# Tuning a minibinder against cartilage oligomeric matrix protein

The surface covered by this binder was a broad stretch of β-strands and adjoining loops on the TSP C-terminal domain of human cartilage oligomeric matrix protein. It offered exposed aliphatic and aromatic side chains, interspersed with charged ones. The binder, a 90-residue helical minibinder, lay across it with both helices and loops.

Target sequence: RAFQTVVLDPEGDAQIDPNWVVLNQGREIVQTMNSDPGLAVGYTAFNGVDFEGTFHVNTVTDDDYAGFIFGYQDSSSFYVVMWKQMEQTYWQANPFRAVAEPGIQLKAVKSSTGPGEQLRNALWHTGDTESQVRLLWKDPRNVGWKDKKSYRWFLQHRPQVGYIRVRFYEGPELVADSNVVLDTTMRGGRLGVFCFSQENIIWANLRYRCNDTIP

Starting binder sequence: QPYDYDLTLPLPGMTHEEALDEARALLRRAIERGASPSEIERARRIVALIRDPAYFERLRAAFGPNGLDPAAYVSRHRALFLSPAELEAE

Computed backbone of the complex, before any changes:
């Protein structure tokens, strides 16, 4: 198999598990379900990395999260870049009411409980959640992705100095740039893609290269 | 409360003095807007990191010419940034 699948709320009965399909001779990954949060994770671990890919949500249905991950060490420890289309409150979330805000978000996941309800709620919420998630950057434009529109991300990660920068393009236009984010939580790891409550996400043309720039 | 997160820095191209001034301004703004103790602690750690000239030189090297040039890449490889439906529309 081209990647490892991870279910981030395996005991949650409210939603189905993600369903991952590989198409176009490995150049496309599709997640087909309105699902619990999940990952598809590559097997190669990196210290420093440049990682890029294209995604689009190939439906007009739902308005939820799509994204990618880097620095994956295990299901409790990774960075995620995730993007919500519209604001949405999960009123029944435990242990607190979680609010997903529109716009691109960079989070450090370091979960004391691992996959389960608390991590699921922390991933939904736009903000810090003690012992689960730190929000490292939020795109100040506060705008969601558009249905059936392609976006290309460019990620730089240099764990030895804790440097992260992510940029997003809509066609030829730069639409988001984190600038320099400094965080040393993950000292590298594997790469992958992320879904949460959004069906028919297509990721395409994932490219990466090792890039260690330690003098 | 509304989440107001502004702990990123526009460091490429700056001298050490300029970078440190930016980090100090970031901390000052976090305090002024009443950011959480966790955010303020994180901002203080950023200042401490940048104050160390050896760390800053290593960080500056990470920005360097080894990175991607996304604008040039997007221009040369436009087809990689379109969905199949968008390509068919051309």
């Amino acid at each position: 198999r081209a990647f490892q699948t991870v279910v981030l709320d395996p005991e949650g009965d409210a939603q189905i598990d993600p369903n991952w399909v590989v198409l176009n001779q490995g150049r496309e990954i599709v997640q087909t379900m309105n699902s619990d949060p999940g990952l598809a994770v590559g097997y190669t671990a990196f210290n420093g990395v440049d990682f890029e890919g294209t995604f689009h949500v190939n439906t007009v249905t739902d308005d939820d999260y799509a994204g990618f991950i880097f620095g994956y060490q295990d299901s409790s420890s990774f960075y995620v870049v995730m993007w919500k289309q519209m604001e949405q409150t999960y009123w029944q979330a435990n242990p607190f009411r979680a609010v997903a805000e529109p716009g691109i978000q960079l989070k450090a996941v370091k979960s004391s409980t691992g996959p389960g309800e608390q991590l699921r709620n922390a991933l939904w919420h736009t903000g810090d959640t003690e012992s689960q998630v730190r929000l490292l950057w939020k795109d100040p434009r506060n705008v969601g992705w558009k249905d059936k529109k392609s976006y290309r991300w460019f990620l730089q990660h240099r764990p030895q100095v804790g440097y992260i920068r992510v940029r997003f393009y809509e066609g030829p236009e730069l639409v988001a740039d984190s600038n320099v984010v400094l965080d040393t939580t993950m000292r590298g790891g594997r790469l992958g893609v992320f879904c949460f409550s959004q069906e028919n996400i297509i990721w395409a043309n994932l490219r990466y290269r090792c890039n260690d720039t330690i003098p | 409360q509304p989440y107001d997160y502004d702990l990123t820095l526009p460091l490429p191209g700056m001298t050490h003095e300029e970078a440190l001034d930016e980090a100090r301004a970031l901390l000052r703004r976090a305090i002024e807007r009443g950011a959480s103790p966790s955010e303020i602690e994180r901002a203080r750690r950023i200042v401490a990191l940048i104050r160390d000239p050896a760390y800053f030189e290593r960080l500056r090297a990470a920005f360097g010419p080894n990175g991607l040039d996304p604008a040039a890449y997007v221009s040369r490889h436009r087809a990689l940034f379109l969905s199949p439906a968008e390509l068919e529309a051309e």

All structures and binding outcomes here were computed, and none was checked by experiment. Each trial applied several binder mutations to the current lead, initially the starting design, so no outcome could be assigned to one mutation alone.

## The N-terminal loop and the helices beyond it

Trial 1 combined T8->L, N66->Q and F81->Q. In the binder's N-terminal loop, T8 had rested against target W137 and V181 and hydrogen-bonded to the S178 backbone. N66 had met target N211 and T213, while F81 in helix 4 had covered target R152 and F154. Predicted affinity following these mutations turned out much lower. The variant could not be placed reliably on the target, perhaps because it had given up both a hydrogen-bonding hydroxyl and an aromatic ring.

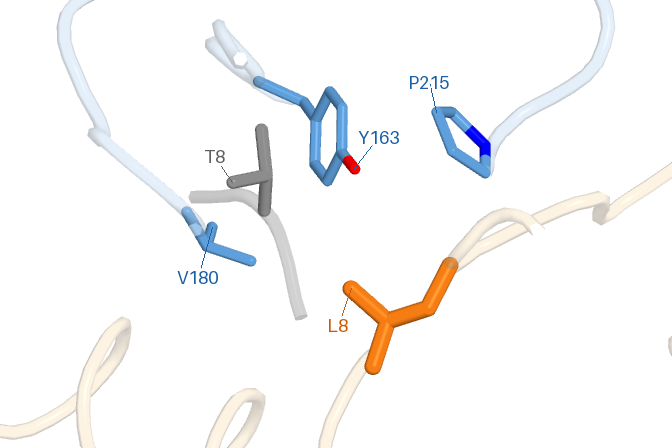
T8->L near target Y163, V180 and P215, with the old side chain gray, the new one orange and target residues blue. Each close-up shows one of several predicted models, with close polar atoms joined by dashes; the text follows the consensus of the predictions, so the two can differ.

Trial 2 made L9->W, Y73->N and L82->Q. L9 had paired backbone to backbone with target V180, and L82 had grazed target S150. Y73 in helix 4 had lain against target E52 and F154 and hydrogen-bonded to R207. The modelled affinity of this set was compromised. No dependable binding mode emerged; a bulky indole may have disturbed the backbone pairing.

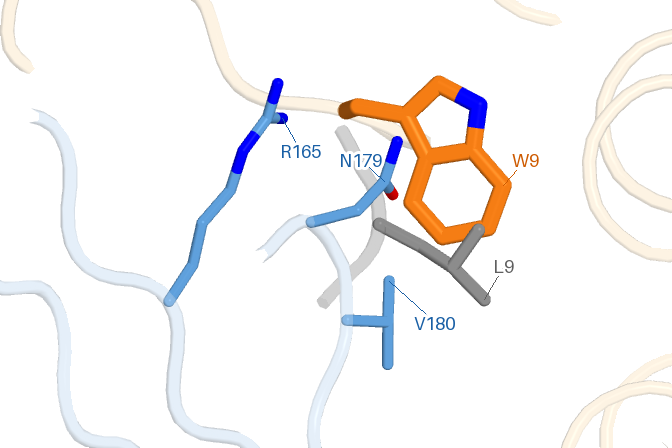
L9->W with target R165, N179 and V180.

Trial 3 joined T8->L to R58->E and L82->R. R58 in helix 3 had hydrogen-bonded to the backbone of target Q160 and leaned on V161 and P215. With this variant adopted, the binder was predicted to bind far more loosely. Its position was uncertain, but glutamate could not have donated a hydrogen bond as arginine can, and the T8 hydroxyl was again missing.

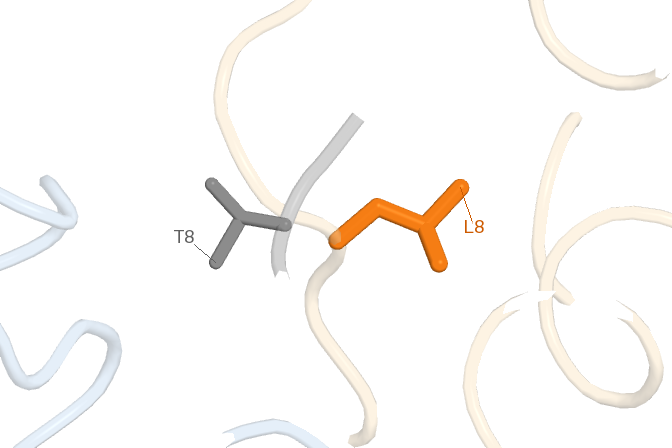
T8->L, with no target residue near enough to draw.

Trial 4 introduced Y3->E, T8->W and S83->Y, all in loops. Y3 had only brushed target T126, and the S83 backbone had bonded to target S150. Once these were made, the binder was expected to grip much more loosely than the current lead. No contacts could be trusted, although tryptophan was plausibly too large for threonine's place against target W137 and V181.

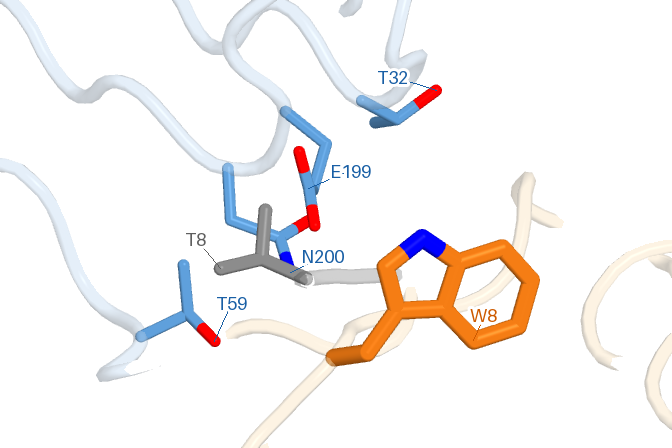
T8->W with target T32, T59, E199 and N200.

Trial 5 tested Y5->F, A62->I and P70->W. Y5 had touched target L135, A62 target R158, and P70 target F154, R167 and Y169. Computed affinity came out much lower. The binder found no convincing placement, possibly because two compact contact residues had been enlarged at once.

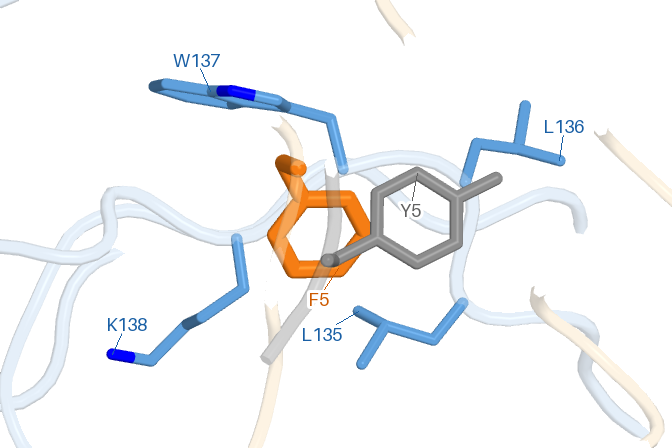
Y5->F with target L135, L136, W137 and K138.

Trial 6 carried Y5->M, P10->S and Y73->D, replacing the tyrosines on target L135 and F154 and a proline that skimmed target N179. Predicted affinity was essentially unaltered, and the current lead stayed. The binder shifted: M5 lay on target G127 and L135, S10 still skimmed N179, and D73 held no lasting contact. New contacts from binder D6 to target W137 and binder Y3 to target P140 may have offset the losses.

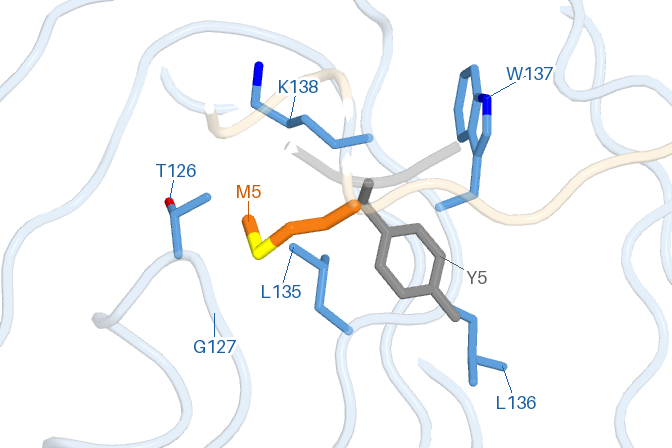
Y5->M with target T126, G127 and L135 through K138.

Trial 7 brought together Y3->H, T8->W and F63->Y. Besides the two loop positions already described, this altered a helix 3 ring that had sat on target Y163 and V180. In this form, the binder was modelled as binding far more loosely. Its orientation was unresolved, as in every earlier variant with a large hydrophobic residue at position 8.

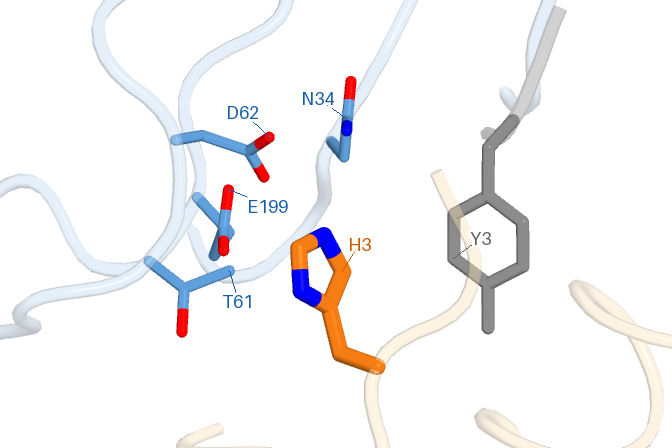
Y3->H with target N34, T61, D62 and E199.

Trial 8 made T8->S, L11->Y and A61->I. L11 had touched target V180, next to the T8 site, and A61 had touched target P215. With these in place, the binder was expected to grip about as tightly as the current lead, which was retained. It sat differently, however, with the S8 backbone bonded to target R165 and R167, Y11 on target V180 and I61 on target T213. A small hydroxyl side chain seemed easier to accommodate at position 8 than leucine or tryptophan, though the changed arrangement weakened that inference.

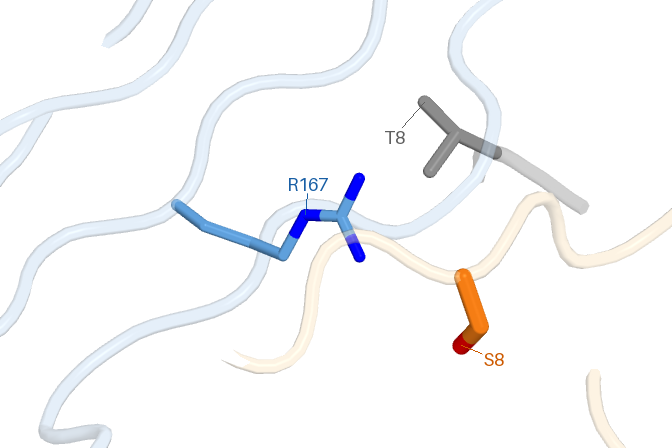
T8->S with target R167.

## Helix 3 and the loop that follows

Trial 9 combined A61->I, N66->G and A71->S. A61 had rested on target P215, while the backbones of N66 and A71 had bonded to target N211 and Y169, respectively. Affinity following these mutations was predicted to be much lower. No reliable complex was obtained; glycine may have made the loop after helix 3 too flexible.

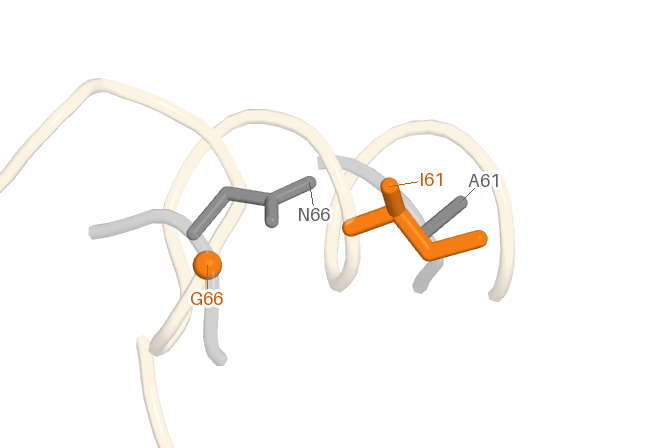
N66->G and A61->I, with no target residue near enough to draw.

Trial 10 tested P12->A, F63->L and N66->G. P12 and F63 had shared target V180, F63 had also reached target Y163, and N66 had met target N211 and T213. Modelled affinity for this combination was compromised. The placement was too doubtful to explain why, although every set that replaced N66 had fared worse.

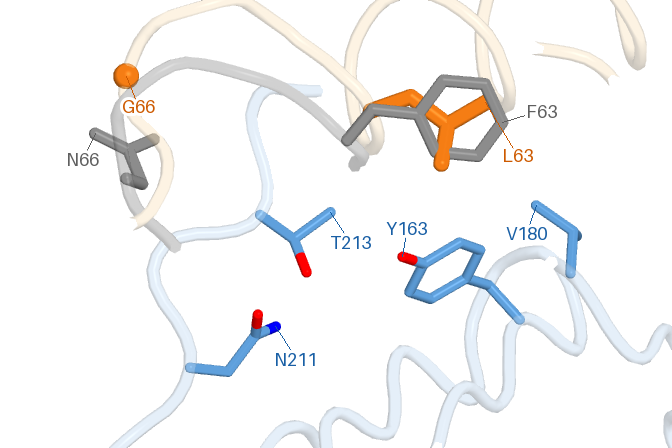
N66->G and F63->L with target Y163, V180, N211 and T213.

Trial 11 introduced F63->I, D69->P and A79->S. F63 had lain on target Y163 and V180, whereas D69 in the loop and A79 in helix 4 had lacked steady partners. With this variant adopted, the binder was predicted to bind far more tightly, and it became the current lead.

I63 kept the contact with target Y163, P69 settled on target F154 and Y169, and the S79 backbone bonded to target N205. Binder L68 and P70 left F154, with L68 moving to target R167 and L174, and the G67 backbone also bonded to R167. Proline may have stiffened the loop while offering the aromatic patch a nonpolar ring in place of a charge. Isoleucine may also have fitted its site better than the other side chains tried there.

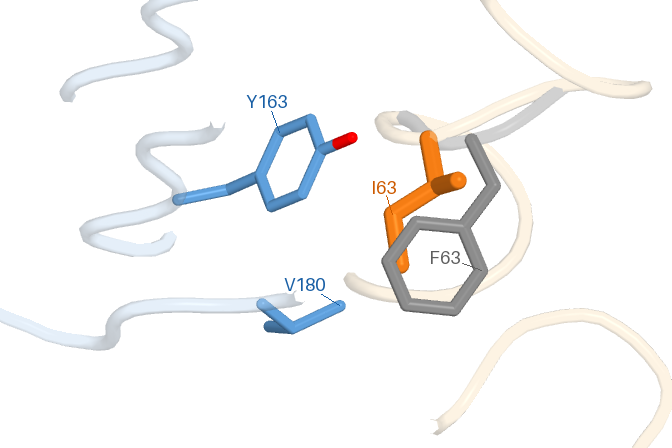
F63->I with target Y163 and V180.

## The aromatic patch and the interface rim

Trial 12 applied Y5->F, P10->Y and G67->E. In the current lead, Y5 had touched target L135 and K138, P10 had grazed target N179, and the G67 backbone had bonded to target R167. Once these were made, the binder was expected to grip more loosely than the current lead. F5 kept both contacts and Y10 rested on N179, but E67 lost the backbone bond and lay against target Q156, close to D50. Repulsion between the two carboxylates was a plausible cost.

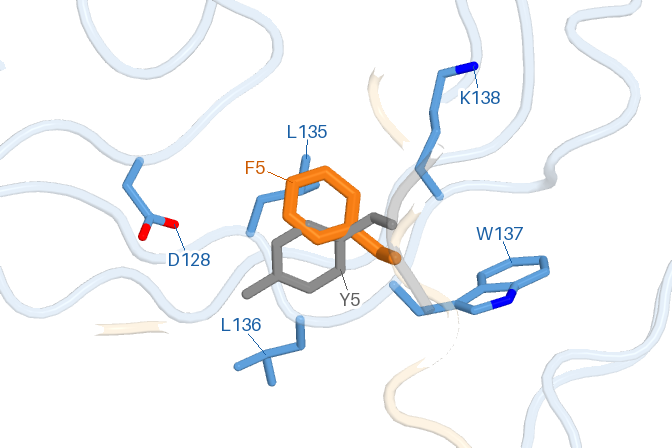
Y5->F with target D128 and L135 through K138.

Trial 13 made G67->L, L68->W and L80->Q. G67 had bonded to target R167, and L68 had covered target R167 and L174. L80 in helix 4 had leaned on target R152, N205 and R207, with backbone bonds to T54 and R152. Predicted affinity turned out slightly higher, making this the current lead.

L67 made only glancing contact, but W68 spread over target D50, E52, F154 and Q156 and took over the backbone bond to R167. Q80 added a side-chain hydrogen bond to target R152 and a backbone bond to N205, while S79 lost its own. The broad indole or the extra polar bond could have supplied the small gain.

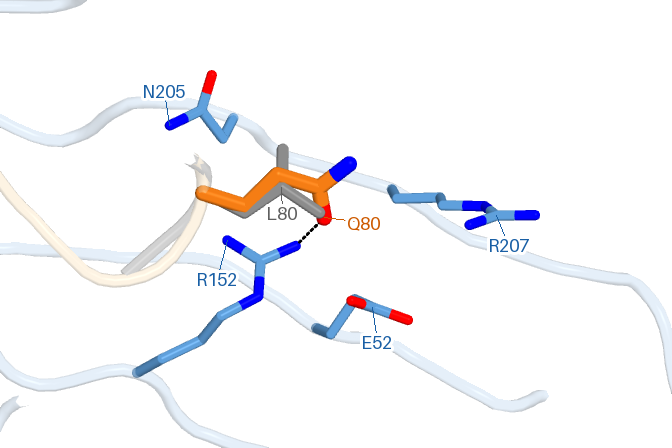
L80->Q with target E52, R152, N205 and R207.

Trial 14 combined R45->E with the reversions L67->G and Q80->L. R45 in helix 2, near the like-charged target R134 in the starting design, had no steady partner in the current lead. L67 had brushed target R165 and R167, and Q80 had engaged target T54, R152 and N205. Computed affinity was slightly improved, and the variant became the current lead.

E45 formed a salt bridge with target R134, and nearby binder R42 bonded to the backbone of target L136. G67 grazed target R167, and L80 kept the backbone bonds while regaining target R207. Matching the charge of R134 was a likely benefit, though the reversions may have contributed.

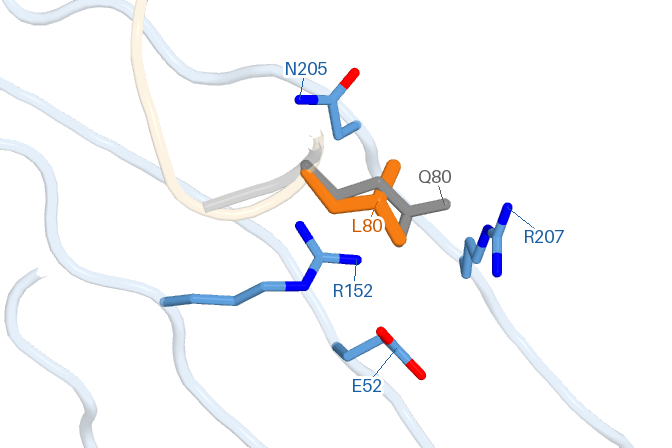
Q80->L with target E52, R152, N205 and R207.

## The whole interface

The best design came from trial 14 and was predicted to bind far better than the start, with moderate confidence in its modelled interface. It carried R45->E, F63->I, L68->W, D69->P and A79->S.

Final binder sequence: QPYDYDLTLPLPGMTHEEALDEARALLRRAIERGASPSEIERAREIVALIRDPAYFERLRAAIGPNGWPPAAYVSRHRSLFLSPAELEAE

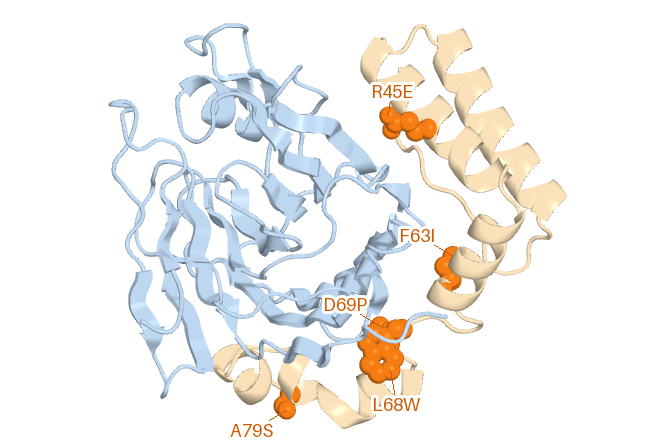
The final complex, with the target pale blue, the binder pale orange and side chains that differ from the start as orange spheres.

The predictions favored covering target F154 and Y169 with rings, supplied by binder W68, P69, Y73 and F81, and meeting target Y163 with aliphatic L59 and I63. They favored a small hydroxyl residue at binder position 8, beside the backbone pairing of L9 with target V180, and an acidic residue at position 45 opposite target R134. Position 80 bonded mainly through its backbone and accepted leucine or glutamine. With the caution that mutations always came in groups, the predictions argued against bulk at binder positions 8, 9, 62 and 70, against replacing N66, and against a negative charge at position 67 near target D50.